The target is a MOSC domain-containing protein from Panagrolaimus.

Target sequence: MLTTEASVDDLNVRLNLLKNDERCKVSTRNFRPNISVKGTKPFDEDRWLEVKIGEAKFACYRPCSRCIFTTVDPDEGILIRNMQPLRLLRSYRLAPEGKLRNFYGESPIFGVYMIIKKEGRIHVDDKVFVRYKSSPF

Starting minibinder: GQVTIWLYIDDGKLKFYVESDNGNRYFDTYEELKRWLEEQGIDYELDDDLDVIEETLKEFEELQ

Here is the predicted structure of the unmutated complex.
Amino acid sequence: MLTTEASVDDLNVRLNLLKNDERCKVSTRNFRPNISVKGTKPFDEDRWLEVKIGEAKFACYRPCSRCIFTTVDPDEGILIRNMQPLRLLRSYRLAPEGKLRNFYGESPIFGVYMIIKKEGRIHVDDKVFVRYKSSPF
Amino acid sequence: GQVTIWLYIDDGKLKFYVESDNGNRYFDTYEELKRWLEEQGIDYELDDDLDVIEETLKEFEELQ
Repeated sequence: MLTTEASVDDLNVRLNLLKNDERCKVSTRNFRPNISVKGTKPFDEDRWLEVKIGEAKFACYRPCSRCIFTTVDPDEGILIRNMQPLRLLRSYRLAPEGKLRNFYGESPIFGVYMIIKKEGRIHVDDKVFVRYKSSPF
Repeated sequence: GQVTIWLYIDDGKLKFYVESDNGNRYFDTYEELKRWLEEQGIDYELDDDLDVIEETLKEFEELQ
């Protein structure tokens, strides 16, 4: 499962605009990705068809839906503050109306699941190469 | 052969990496990539891929 730093940063900007009792800050760790990518625009990964990192290649096969455990700080246990960040994510990250919305319901999308197409070595700061699809999701 | 076109960001610009049976190549601009594809006689076989690339470039330029 992959997330981008730009998407986490965008979410934090939105969270900081909430009322004081709803404000929180999240990190990449809240989403528990296997791979975190820097240097993209926010939510660029919604359009990723295939990804090459170092010698490894992946197919992006499914958007990752999020639940209440997204709010859990891995170091502090379960904390629920007005259902954030889940509530905010549900305001702008729901699947498009149609078959995808029927499948995901009210679960917002953040990140993308991948399968290995070609095994290989990956190192920190390897360049990320992308093949795009025509539309998100 | 098979030709696969990858996009990546380098120094704030979208660039291209091509994998083919006859070797791998980098292109700094889309115009250079298209010219090379035409010289190889394979640009028409990649119409769908090129359409997606052109839309991606348009979106990237609108954010500049």

All structures and binding outcomes here are computed predictions, not measurements.

## Candidate 1

Problem: Is Y17L/Y26F expected to increase the binder's affinity for the target?

Solution: No; essentially no change is expected. The binder's Tyr17 and Tyr26, on its second and third strands, rest against the target's Phe129. Leucine and phenylalanine keep those contacts, suggesting that nonpolar surface matters more here than the tyrosine hydroxyls. The starting sequence remains the working design.

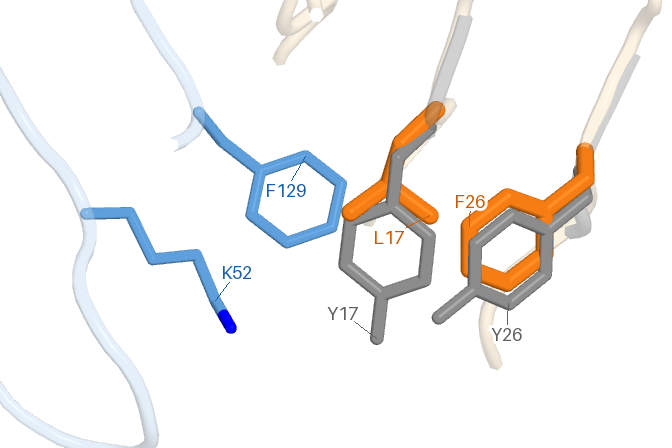
Y17L/Y26F near the target's Lys52 and Phe129, with old side chains gray, new ones orange and target residues blue. The close-ups each come from a single predicted structure, whose polar contacts are dashed; some don't hold up in repeat predictions, and the text doesn't count them.

## Candidate 2

Problem: If you tried T4Y/L7Y, what outcome for binding would you anticipate?

Solution: A large predicted decline, with no reliable bound arrangement. On the binder's first strand, Thr4 normally meets the target's Arg131, while Leu7 touches the target's Tyr132 and pairs backbones with its Val130. The bulky rings may obstruct this pairing.

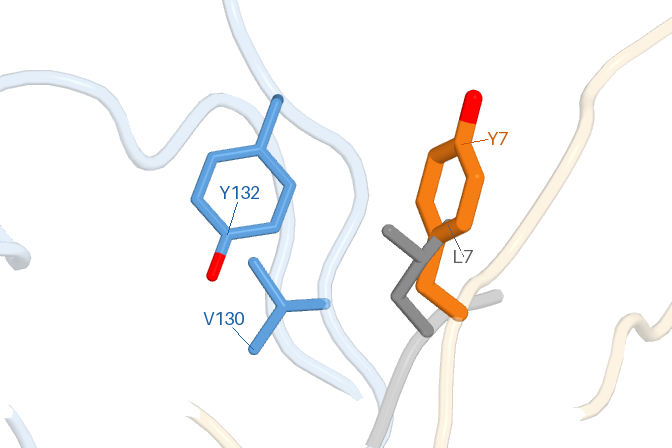
L7Y beside the target's Val130 and Tyr132.

## Candidate 3

Problem: Is the T4S/E59K variant predicted to bind the target worse?

Solution: No, about equally, and the working design stands. The binder's Ser4 loses steady contact with the target's Arg131. In the binder's second helix, Lys59 gives up glutamate's salt bridge and puts a like charge against the target's Arg47. Neither original contact seems essential, though the binder's Phe60 may compensate by reaching the target's Lys41.

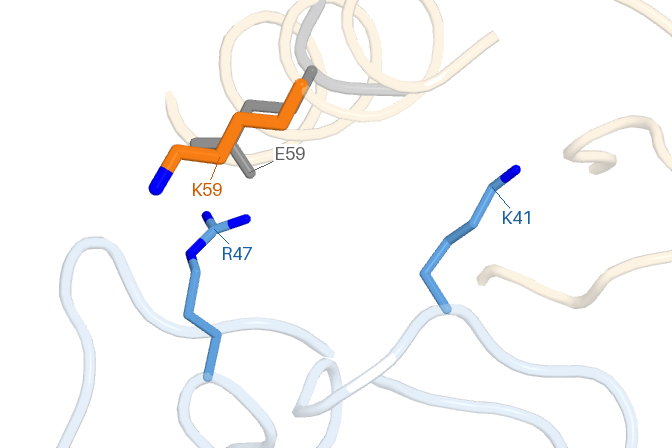
E59K near the target's Lys41 and Arg47.

## Candidate 4

Problem: In which direction does W6R/Y17V push predicted binding?

Solution: Sharply downward, leaving no dependable model of the complex. The binder's Trp6 normally spreads across the target's Glu50, Val51, Lys52, Lys57, Phe129, Val130 and Arg131. Arginine probably fits poorly among these partly positive neighbors, and Val17 offers the target's Phe129 less surface than tyrosine.

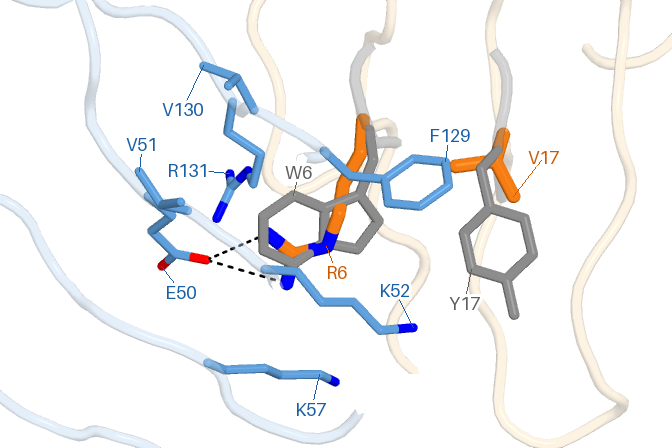
W6R/Y17V with target residues including Glu50, Lys52, Phe129 and Arg131.

## Candidate 5

Problem: Is the modelled interaction likely to be reinforced by Y17W/E19L?

Solution: No, likely undermined severely. The binder's Trp17 keeps the target's Phe129 and adds its Lys52, but Leu19 only grazes the target's Lys57, where glutamate makes a salt bridge. Losing that charge pair may outweigh the extra packing, or the larger ring may fit badly.

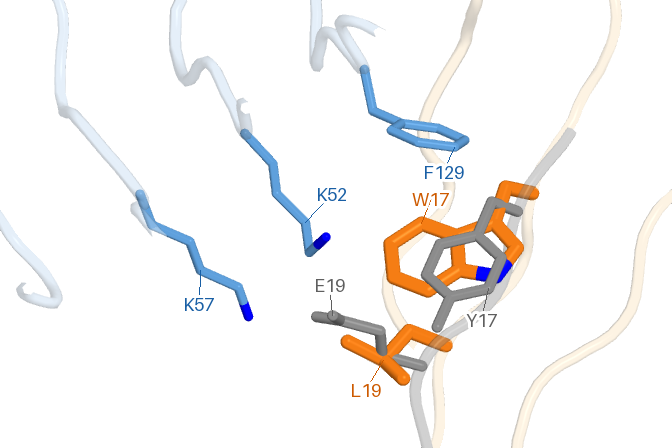
Y17W/E19L beside the target's Lys52, Lys57 and Phe129.

## Candidate 6

Problem: Is T4R/Y8A expected to raise affinity?

Solution: No; a decrease is expected. The binder's Arg4 gains a salt bridge to the target's Glu50 but lies against its positive Arg131. Ala8 keeps the target's Phe129 while losing tyrosine's contact with its Lys127. Repulsion and reduced packing could both contribute, despite a new backbone hydrogen bond from the binder's Ile9 to the target's Val128.

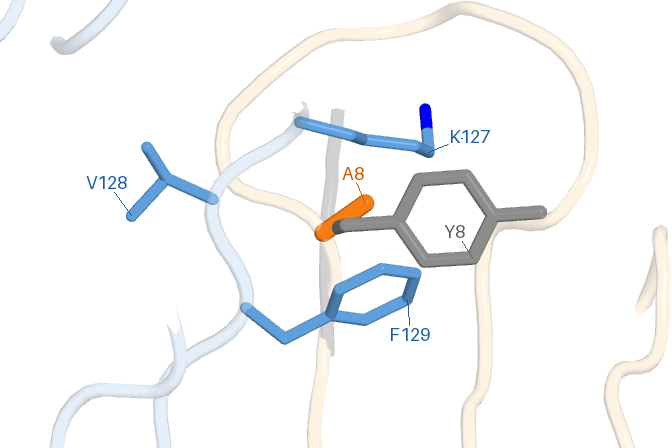
Y8A near the target's Lys127, Val128 and Phe129.

## Candidate 7

Problem: What would you anticipate for binding if you tried I5L/Y26G?

Solution: A steep predicted decline. Binder position 5 hardly reaches the target's Arg131 with either side chain. Gly26, however, abandons tyrosine's contact with the target's Phe129, and glycine may also loosen the binder's third strand. That is the likelier cause, though it is not tested alone.

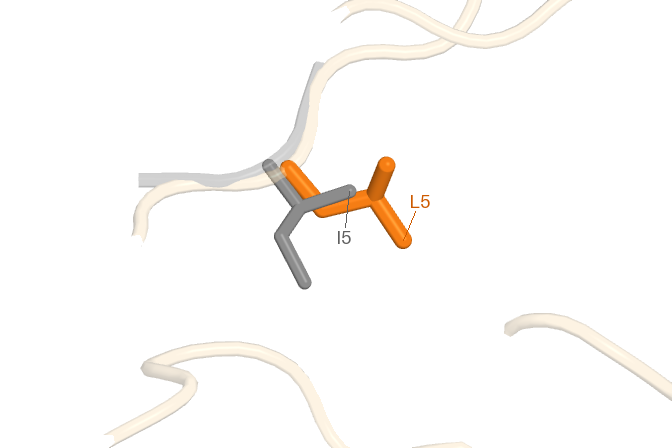
I5L, with no target residue close enough to draw.

## Candidate 8

Problem: Is the W6Q/V52N variant expected to bind worse?

Solution: Yes, much worse, and the binder finds no convincing placement. Gln6 removes the broad tryptophan ring from the target's strands. Asn52 replaces a helix valine that sits against the target's Tyr132, Lys133 and Ser134. Polar amides are probably poor substitutes for this packing.

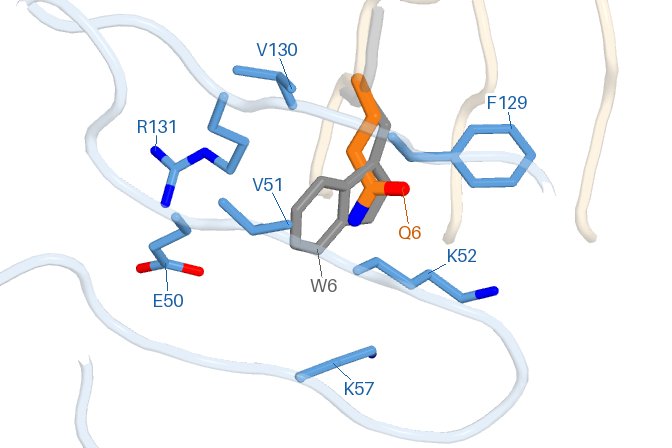
W6Q laid onto the earlier design's pose, near target residues including Lys52, Phe129 and Arg131.

## Candidate 9

Problem: Which way does Y17L/E59Y push predicted binding?

Solution: Upward, and this becomes the working design. The binder's Leu17 still meets the target's Phe129. Tyr59 trades the salt bridge with the target's Arg47 for packing against it, a suitable role for an aromatic ring, and the binder's Phe60 gains the target's Tyr132. Since Y17L appears in neutral candidate 1, Tyr59 is the likelier contributor, without being isolated.

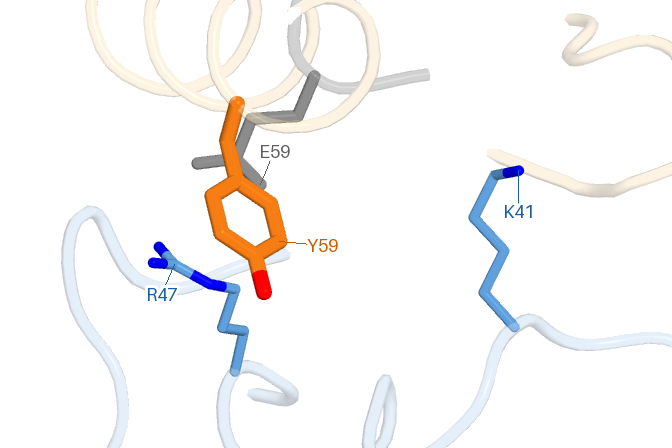
E59Y near the target's Lys41 and Arg47.

## Candidate 10

Problem: Is E19D/Y59F likely to reinforce the modelled interaction?

Solution: No, it likely undermines it greatly. The binder's shorter Asp19 retains the salt bridge to the target's Lys57, while Phe59, lacking tyrosine's hydroxyl, nearly loses the target's Arg47. Reach may matter at both positions, but these modest contact changes do not explain so large a drop.

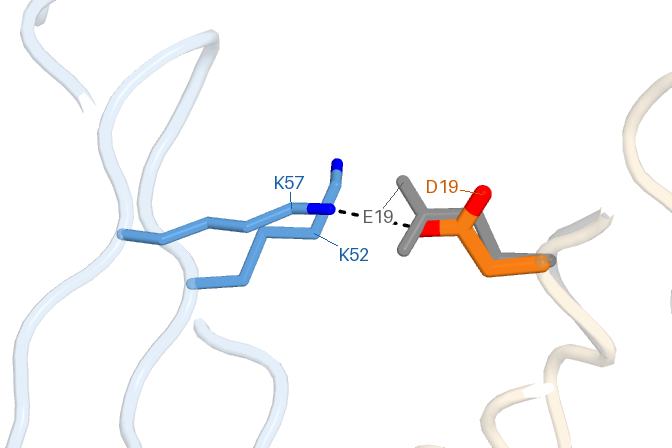
E19D beside the target's Lys52 and Lys57.

## Candidate 11

Problem: Is W6Y/Y59E expected to increase affinity?

Solution: No; a decrease is expected. The binder's Tyr6 covers less than tryptophan, losing the target's Glu50, Val51 and Lys57. Glu59 forms salt bridges with the target's Lys41 and Arg47, yet these apparently cannot repay the lost aromatic packing.

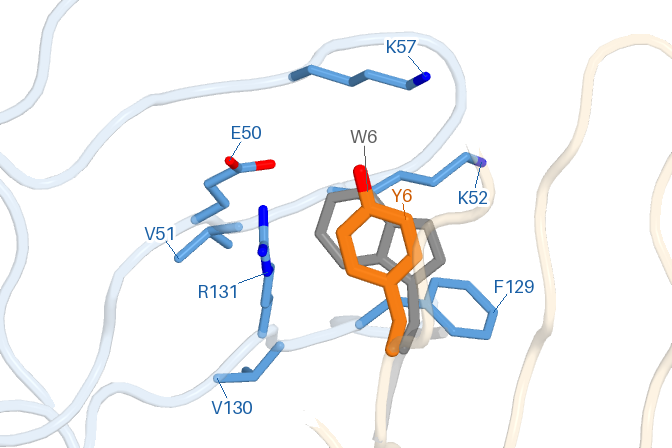
W6Y among target residues including Glu50, Val51, Lys57 and Phe129.

## Candidate 12

Problem: If you tried I5D/I9W, what binding outcome would you anticipate?

Solution: A large predicted decline. Both first-strand isoleucines lie almost clear of the target. Asp5 adds a backbone hydrogen bond to the target's Arg131, and Trp9 lies along the target's Gly39–Lys41 loop, hydrogen bonding to its Asp44 and Tyr132. These gains do not explain the result; the replacements may disturb the binder's own fold.

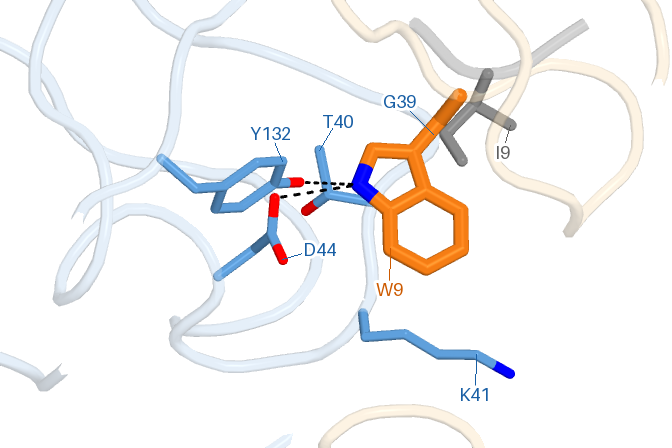
I9W near the target's Gly39, Thr40, Lys41, Asp44 and Tyr132.

## Candidate 13

Problem: Is the L7Q/I9M variant predicted to bind worse?

Solution: No, better, and it becomes the working design. The binder's Gln7 preserves leucine's backbone pairing with the target's Val130 and contact with its Tyr132, while Met9 remains peripheral. Elsewhere, the binder's Asp51 gains a salt bridge to the target's Arg47 as its Asp49 loses one to the target's Arg131. The flexible side chains may let the helix settle differently, but neither can be credited alone.

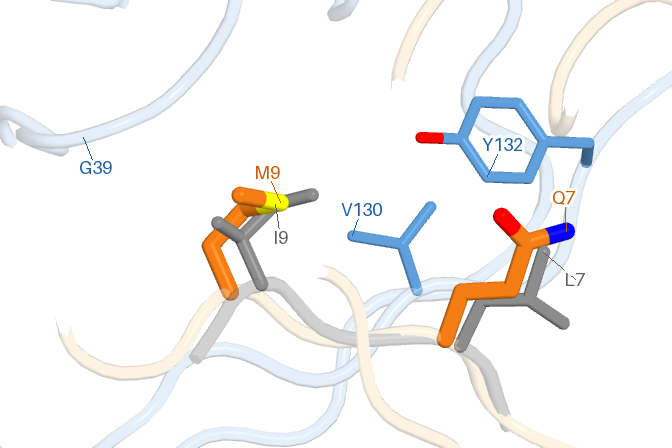
L7Q/I9M beside the target's Gly39, Val130 and Tyr132.

## Candidate 14

Problem: In which direction does L17E/T56V move predicted binding?

Solution: Far downward. The binder's Glu17 gains a salt bridge to the target's Lys52 but puts charge against its nonpolar Phe129, which loses the binder's Tyr26. In the helix, Val56 exchanges threonine's hydrogen bond to the target's Lys41 for packing there and on its Tyr132. Either change in polarity could be costly.

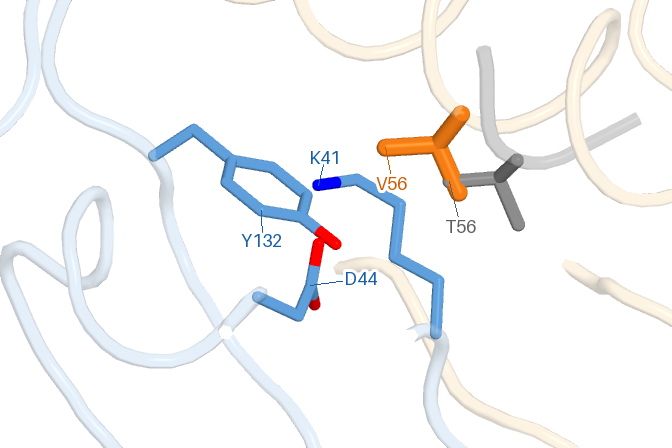
T56V near the target's Lys41, Asp44 and Tyr132.

## Candidate 15

Problem: Is the modelled interaction likely to be strengthened by Q7M/M9H?

Solution: No, likely left as is, so the working design stays. The binder's Met7 keeps glutamine's main contacts, and His9 adds hydrogen bonds to the target's Asp44 and Tyr132. The binder also shifts, losing salt bridges to the target's Lys127 and Arg47 while regaining one to its Arg131. Gains and losses seem to cancel.

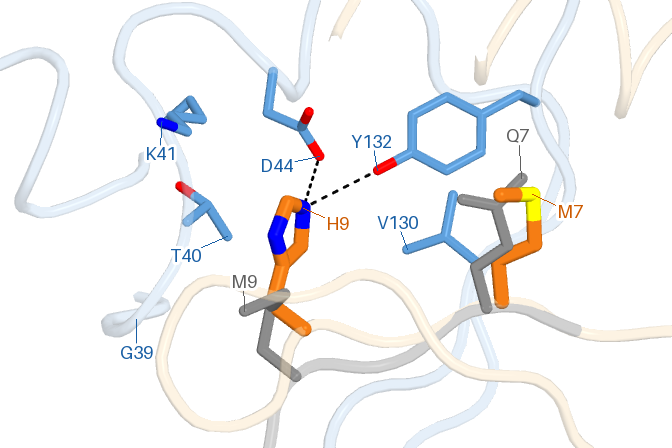
Q7M/M9H with target residues including Thr40, Asp44, Val130 and Tyr132.

## Candidate 16

Problem: Is W6Y/E19Q expected to improve affinity?

Solution: No; a decrease is expected. The binder's Tyr6 hydrogen bonds to the target's Glu50 but again misses its Val51 and Lys57. Neutral Gln19 reduces the salt bridge with that lysine to a hydrogen bond. Both replacements plausibly weaken the hold on this patch.

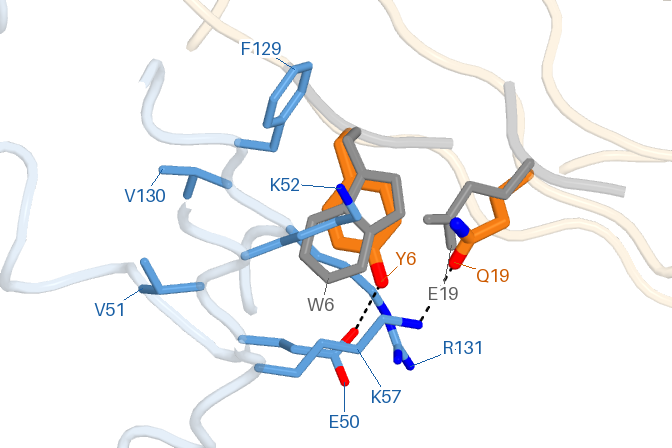
W6Y/E19Q near target residues including Glu50, Val51, Lys52 and Lys57.

## Candidate 17

Problem: What would you anticipate for binding with L17R/Y59D?

Solution: A large predicted decline. The binder's Arg17 still touches the target's Phe129 but brings positive charge near its Lys52. Asp59 forms a salt bridge with the target's Arg47, surrendering the packing that tyrosine now makes with the target's Lys41 and Pro42. Repulsion and lost surface probably outweigh the new bridge.

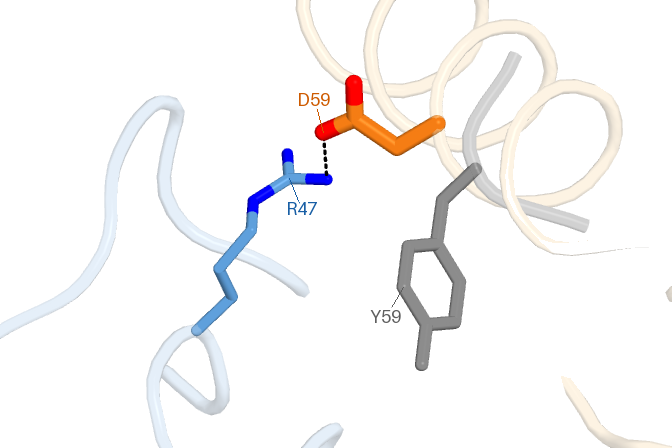
Y59D beside the target's Arg47, with the old binder laid onto the new pose.

## What the target wants

The best design is candidate 13, which carries L7Q/I9M/Y17L/E59Y. It has a confidently modelled interface and is predicted to bind better than the start.

Final sequence: GQVTIWQYMDDGKLKFLVESDNGNRYFDTYEELKRWLEEQGIDYELDDDLDVIEETLKYFEELQ

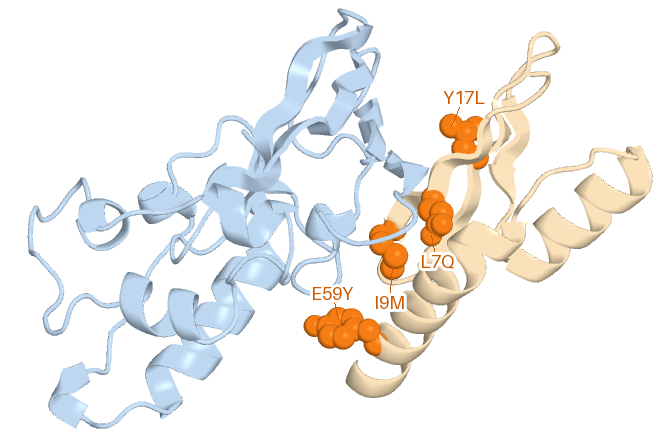
The final complex, with the target pale blue, the binder pale orange and side chains that differ from the start as orange spheres.

Because replacements come in pairs, preferences at single positions are inferences. The predictions favor a binder strand that pairs with the target's Val130 through position 7, where leucine, glutamine and methionine are all accommodated. Beside it, Trp6 makes the broadest contact, and every candidate replacing it fares worse.

Around the target's Phe129, the predictions favor the binder's Tyr8, leucine or tyrosine at 17, and an aromatic ring at 26. The binder's acidic Glu19 and Asp10 complement the target's Lys57 and Lys127. Along the binder's helix, Asp51 and Val52 meet the target's Arg47, Thr56 hydrogen bonds to its Lys41, and Tyr59 covers its Lys41 and Pro42.

The predictions argue against shrinking Trp6, removing the ring at 26, placing charge at 17, and shortening or neutralizing Glu19. Extra salt bridges and hydrogen bonds do not reliably improve predicted binding, especially when they cost existing packing.